A nanobody against the divalent-cation tolerance protein CutA

The starting design is a 125-residue nanobody directed at CutA from Actinomycetes.

Target: MTDSQPLLVFTATPDREAGMVLLKSAVASHLAASGQVVGPAGNVFWHLGELGTGEEWQVSLRTTSERYAELETHLLERHPWDNPEIMYVVVGGGSQACLEWLKRETRTSP

Starting nanobody: QVQLVESGGGSVQAGGSLRLSCAASGTTSSIKIMGWFRQAPGKEREGVAALDIVYGYTYYADSVKGRFTVSLDNAKNTVYLQMNSLKPEDTALYYCAAGLLLTRYILFPGEYNYWGQGTQVTVSA

Predicted structure:
Amino acid sequence: MTDSQPLLVFTATPDREAGMVLLKSAVASHLAASGQVVGPAGNVFWHLGELGTGEEWQVSLRTTSERYAELETHLLERHPWDNPEIMYVVVGGGSQACLEWLKRETRTSP
Amino acid sequence: QVQLVESGGGSVQAGGSLRLSCAASGTTSSIKIMGWFRQAPGKEREGVAALDIVYGYTYYADSVKGRFTVSLDNAKNTVYLQMNSLKPEDTALYYCAAGLLLTRYILFPGEYNYWGQGTQVTVSA
């Protein structure tokens, strides 16, 4: 049996309230233990061969690799944008209590 | 088929206000976004303000934030652009547009499938 890895998952939303809606629904479903909405953030990107700019809010979620596939589906179903950016990084470590809390709050059988 | 008709353009002195309207007709049930774009002589068409129909989020170019407000009257299938504190730099031909996908690229002209003919806004110093 492989241990579940802690993950930080990122997406972006058009405003703070959209980010909070995603975050609340994911945490209430125990797909993430917690998260944050930070913004406004300036954004620069390439689209249709053109360089563009915008403003958006960054949403971060703390979860485990065991729950990630279900979390991604959950976010895609509820995200206000079609084809939103969703990416993650593996958390290399943390305090014992924090990591234990993360696993507890994201277990599939609460 | 969606048809878009703009109105409300005109001339105004700097500091003044105008309200643009865009009435949508035809098969409007598939529209997810509506937006306002503008093109000044010698410049590329640029996004000004947009609104998603599904969730009601509004989006603004930095140059108009705090001065312009986009809104929707769902009963009339009409989107509005309230333009306050107008500047000579706002002088342009203003276009209404409608699109079928809601993405972070809502202020890009390439995201829009249907376009109006435009209404002129002229702001004198």

Residues are numbered sequentially along each chain, without antibody numbering. The nanobody's CDR2 rests against the target's Pro14 and Pro80, while CDR3 reaches from Trp81 and Asp82 to the strand bearing Phe45 and His47. All structures and binding effects described here are computed, not measured. Each mutant is made from and compared with the baseline, the best design so far.

1. Y57P with Y59H is predicted to bind worse. In CDR2, Tyr57 lies against the target's Pro14, Asp15, Ala18 and Pro80, and Tyr59 touches Pro14 and hydrogen-bonds to Trp81. The mutant has no reliable pose. Proline offers less surface and histidine less reach, but their effects cannot be separated.

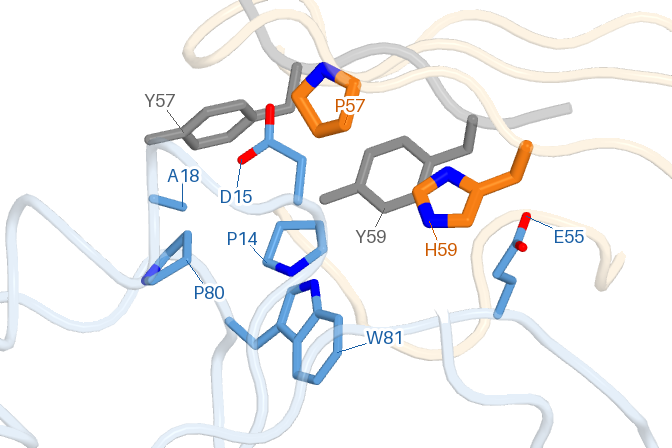
Y57P and Y59H near the target's Pro14, Pro80 and Trp81, with old side chains gray, new ones orange and target residues blue. Here and below, any dashes link polar atoms that lie close in one sampled model; the description keeps to bonds found in a majority of the models.

2. R104F, in CDR3, is predicted to be damaging. Arg104 forms salt bridges with the target's Glu56 and Glu85 and rests on Trp81. Phenylalanine cannot pair with these carboxylates, which probably explains why the mutant cannot be placed with confidence.

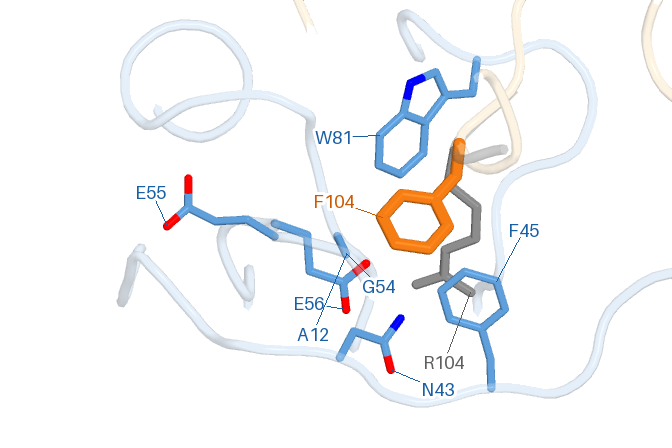
R104F with the target's Glu56 and Trp81.

3. Predicted affinity decreases with Y55R, R104K and F108Y, and the pose becomes uncertain. The binder's Tyr55 covers the target's Pro80, and its Phe108 meets Phe45, His47, Glu50 and Gly52. Lysine keeps the charge at 104 without arginine's broad guanidinium group, though any of these replacements could be responsible.

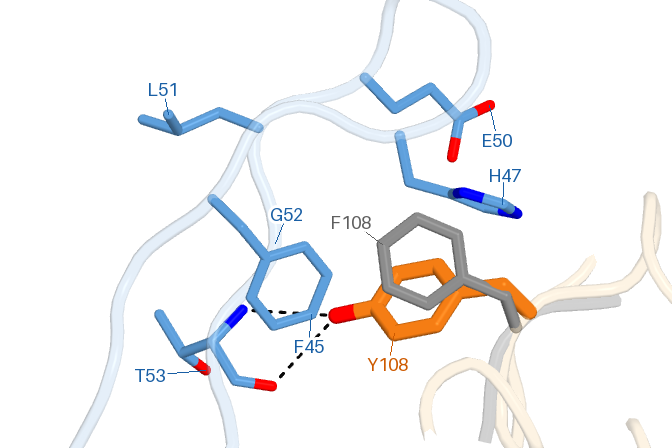
F108Y with the target's Phe45, His47 and Glu50.

4. Y105V ranks lower. Tyr105, in CDR3, packs against the target's Phe45 and His47. Valine is hydrophobic but short, and the lack of a dependable pose suggests that it cannot cover these rings as tyrosine does.

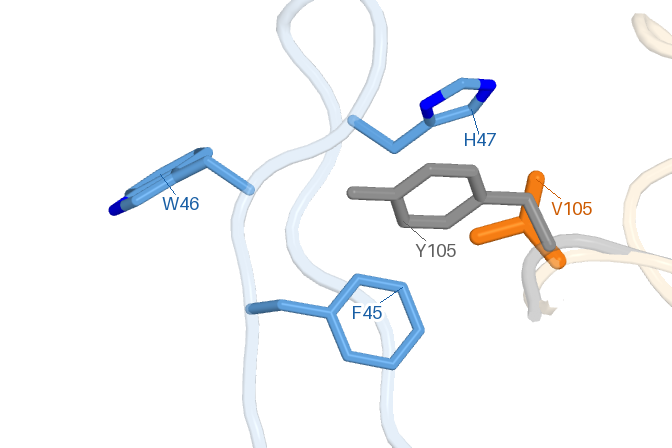
Y105V beside the target's Phe45 and His47.

5. The mutant carrying Y59D, Y105I and E111M is predicted to bind worse, with no clear placement. It gives up the tyrosines facing the target's Trp81 and Phe45, along with the hydrogen bond from the binder's Glu111 to His47. No single loss can be blamed.

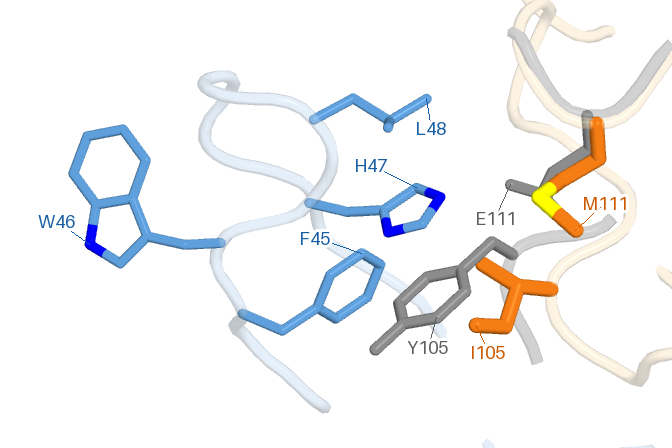
E111M and Y105I, laid onto the earlier design's pose, near the target's Phe45 and His47.

6. Together, Y59W, T103F and R104Q are predicted to be damaging, and no trustworthy pose emerges. Thr103 only grazes the target's Trp81 and Asp82, whereas Tyr59 and Arg104 make specific polar contacts. Neutral glutamine cannot form salt bridges, a plausible cause, although the larger rings may also contribute.

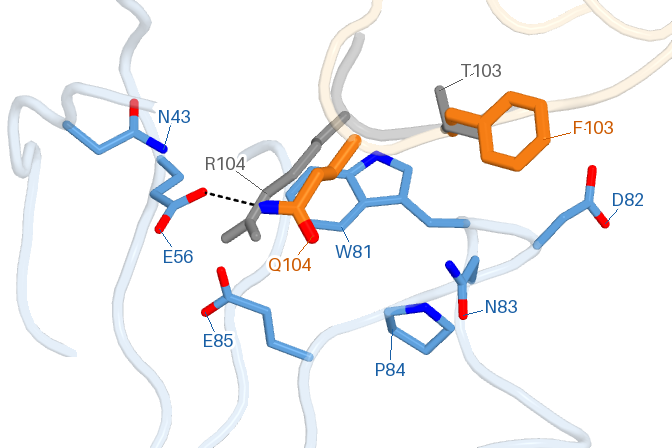
R104Q and T103F near the target's Glu56, Trp81 and Glu85.

7. T103N is predicted to be advantageous and becomes the baseline. Threonine brushes the target's Trp81 and Asp82, and asparagine brushes only Trp81. The contacts do not explain the gain.

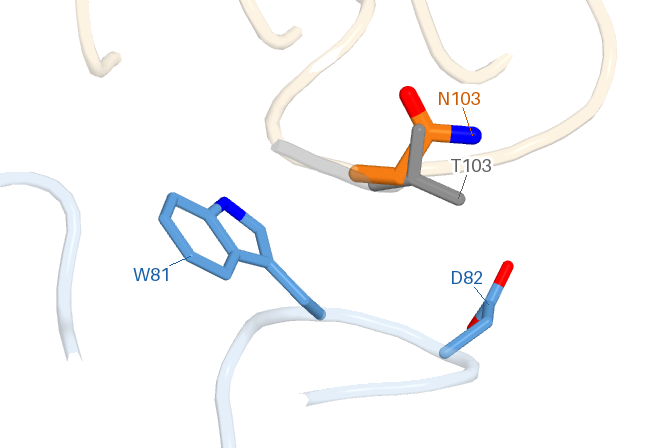
T103N beside the target's Trp81 and Asp82.

8. With Y57E and Y105D, predicted affinity decreases sharply and the pose is unresolved. Carboxylates replace the rings that cover the target's Pro14, Asp15 and Ala18 on one side and Phe45 and His47 on the other. Burying charge is costly, and Asp15 may also repel the new glutamate.

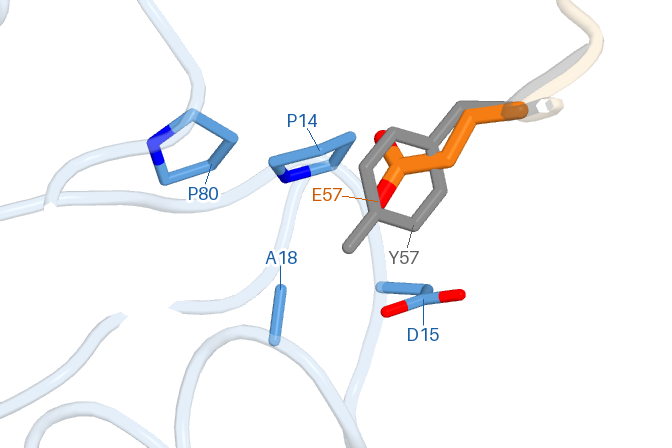
Y57E, laid onto the earlier design's pose, with the target's Pro14, Asp15 and Ala18.

9. N103F with G110L ranks far lower. Both CDR3 positions make only glancing contact, Asn103 with the target's Trp81 and Gly110 with Leu48. The mutant finds no convincing pose, perhaps because bulky side chains crowd the interface or alter the loop's shape.

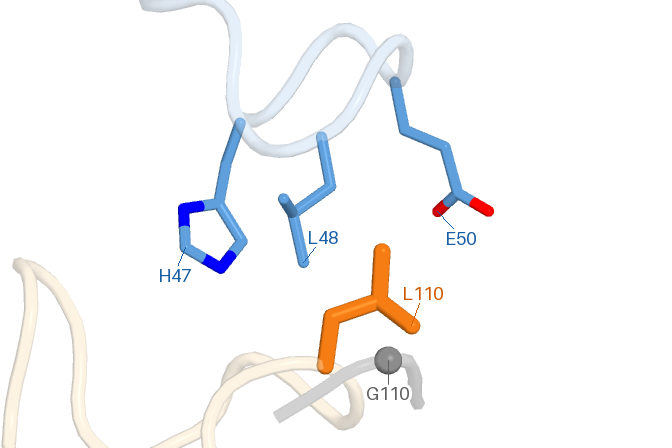
G110L near the target's His47, Leu48 and Glu50.

10. The pair Y59E and L102F is predicted to bind much worse, leaving the placement in doubt. Leu102 packs against the target's Trp81 while its backbone hydrogen-bonds to Asp82. A larger ring might displace that backbone, and glutamate removes the tyrosine's aromatic contact with Pro14.

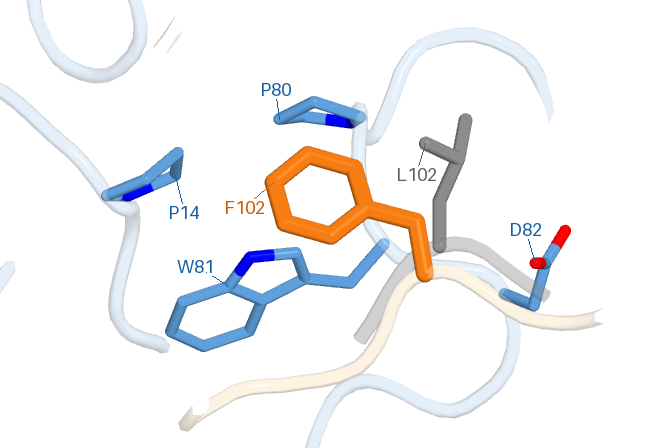
L102F with the target's Pro80, Trp81 and Asp82.

11. R104Y with Y105G is predicted to be severely damaging. The mutant, which has no reliable pose, lacks both the charge that pairs with the target's Glu56 and Glu85 and the ring that meets Phe45 and His47. Replacements at each position have already ranked lower on their own, so both may matter.

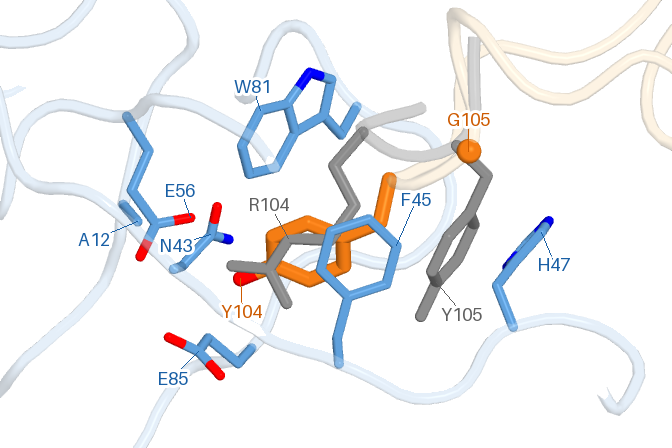
R104Y and Y105G near the target's Phe45, His47, Glu56 and Glu85.

12. Predicted affinity increases with T28I, L101R and I106A, which are all carried forward. Position 28 in CDR1 and position 106 in CDR3 have no lasting target contact before or after. Arg101, like the leucine, only skims the target's Asp82, and the salt bridge from the binder's Lys32 to Asp82 disappears. These contacts leave the improvement unexplained.

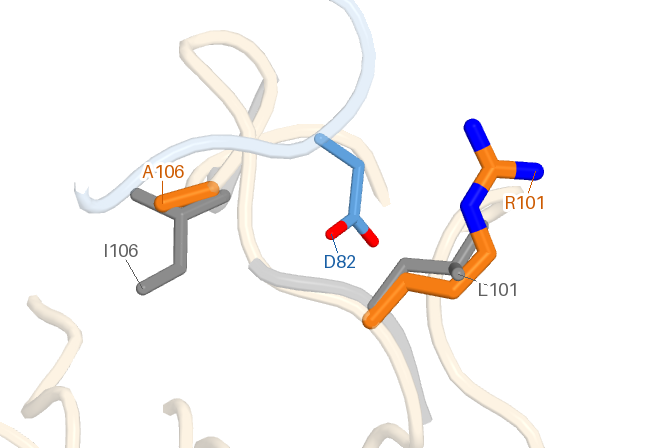
L101R and I106A with the target's Asp82.

13. F108S ranks higher and joins the baseline. Phenylalanine packs against the target's Phe45, His47 and Glu50, whereas serine just reaches Phe45 and His47. Less contact is favored here, possibly because the ring keeps CDR3 from settling comfortably.

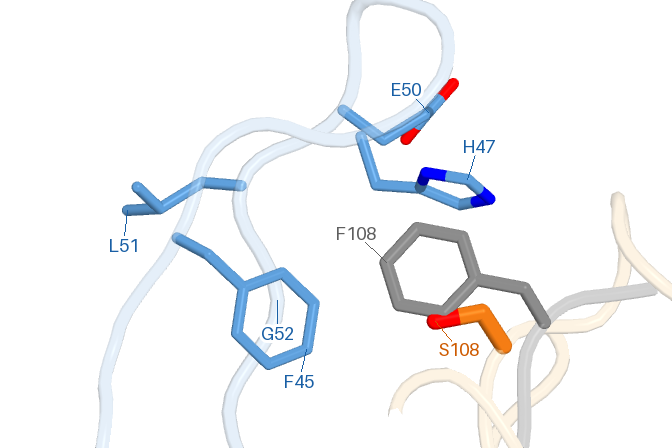
F108S near the target's Phe45, His47 and Glu50.

14. Y105W with E111Y is predicted to bind far worse. Trp105 still meets the target's Phe45 and His47, and Tyr111 lies against His47 without glutamate's hydrogen bond. Elsewhere, the binder's Leu102 loses its packing on Trp81, suggesting that the added bulk shifts the loop.

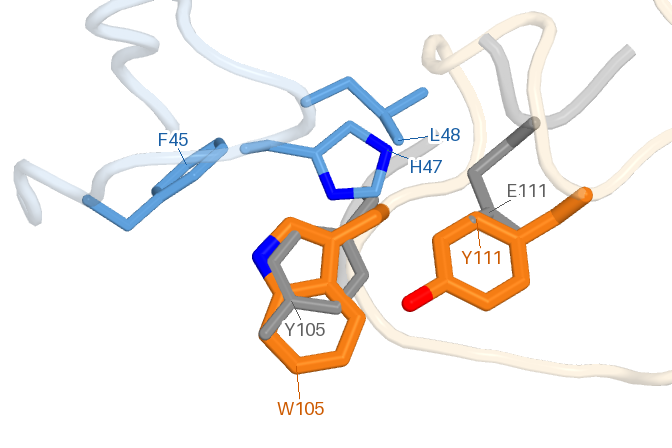
Y105W and E111Y beside the target's Phe45 and His47.

15. The combination of P109H and E111N is predicted to be advantageous and is kept. Proline makes no persistent contact, but His109 touches and hydrogen-bonds to the target's Glu50. Asn111 only brushes His47, so glutamate's hydrogen bond appears dispensable. The new contact or the removal of negative charge near Glu50 could account for the gain.

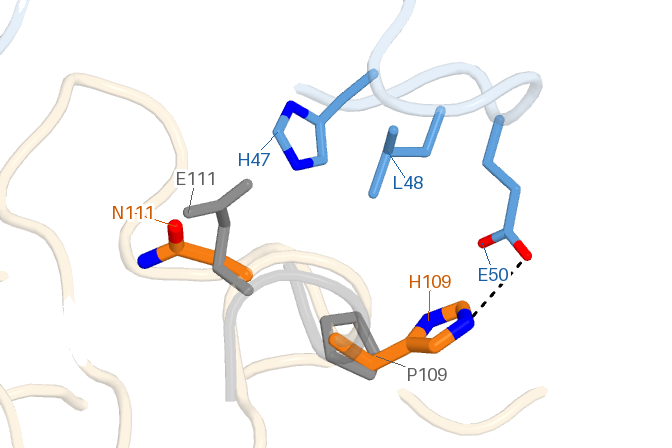
E111N and P109H near the target's His47 and Glu50.

16. S108A with G110S is predicted to bind better and becomes the baseline. Ala108 packs against the target's Phe45, which serine only grazes. Where Gly110 hardly touches the target, Ser110 hydrogen-bonds to the backbone and side chain of His47 and to Glu50, and rests against Leu48 and Glu50. The binder's His109 loses its side-chain bond to Glu50. The new network is an attractive explanation, though neither replacement is tested alone.

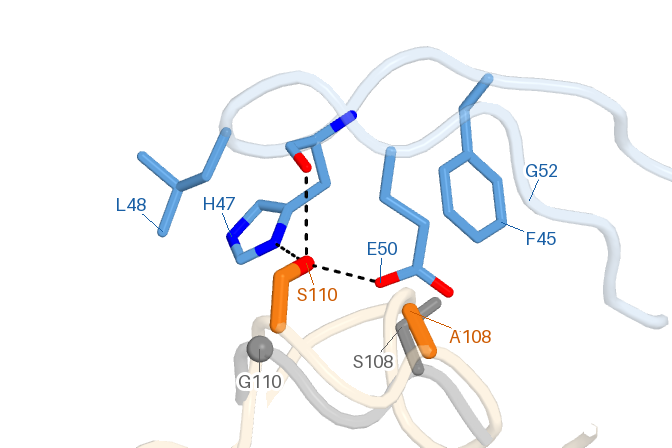
G110S and S108A with the target's Phe45, His47, Leu48 and Glu50.

17. R104Y alone ranks far lower, and the baseline stands. Tyrosine might pack on the target's Trp81 but cannot reproduce arginine's salt bridges with Glu56 and Glu85, and the pose is no longer credible. As with phenylalanine, a ring seems a poor substitute for the charge.

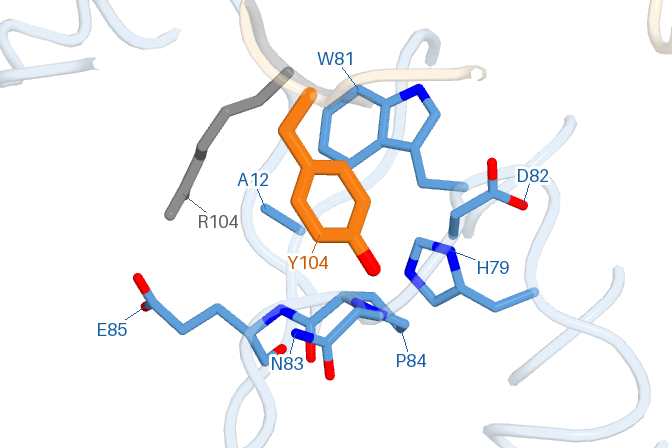
R104Y, laid onto the earlier design's pose, near the target's Trp81 and Glu85.

The best design is mutant 16, which carries T28I, L101R, T103N, I106A, F108A, P109H, G110S and E111N relative to the start. It is predicted to bind far better than the starting nanobody, with a confidently modelled interface.

Final nanobody: QVQLVESGGGSVQAGGSLRLSCAASGTISSIKIMGWFRQAPGKEREGVAALDIVYGYTYYADSVKGRFTVSLDNAKNTVYLQMNSLKPEDTALYYCAAGLRLNRYALAHSNYNYWGQGTQVTVSA

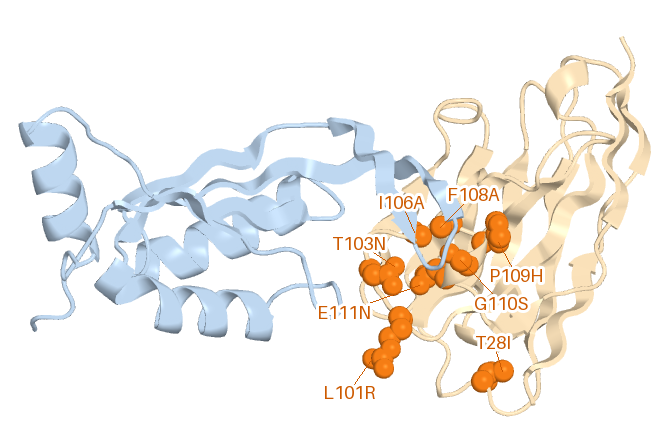
The final complex, with the target pale blue, the binder pale orange and side chains that differ from the start as orange spheres.

For this target, the predictions favor a binder with arginine at 104, between the target's Glu56 and Glu85, and tyrosine at 105, against Phe45 and His47. Single replacements support both choices. The binder's Tyr55, Tyr57 and Tyr59 cover the patch around Pro14, Pro80 and Trp81, and its Leu102 packs on Trp81 with its backbone bonded to Asp82. These also appear worth keeping, although they are changed only in combinations. The framework's Lys65 pairs with the target's Glu55 but is untested.

Further along CDR3, the predictions favor a small residue at 108 and modest polar ones at 103 and 109 to 111, with His109 and Ser110 meeting the target's Glu50 and Ser110 also bonding to His47. They disfavor neutralizing position 104 or shortening 105 and, on the weaker evidence of combined replacements, exchanging interface tyrosines for acids or adding hydrophobic bulk at 102, 103, 105, 110 and 111.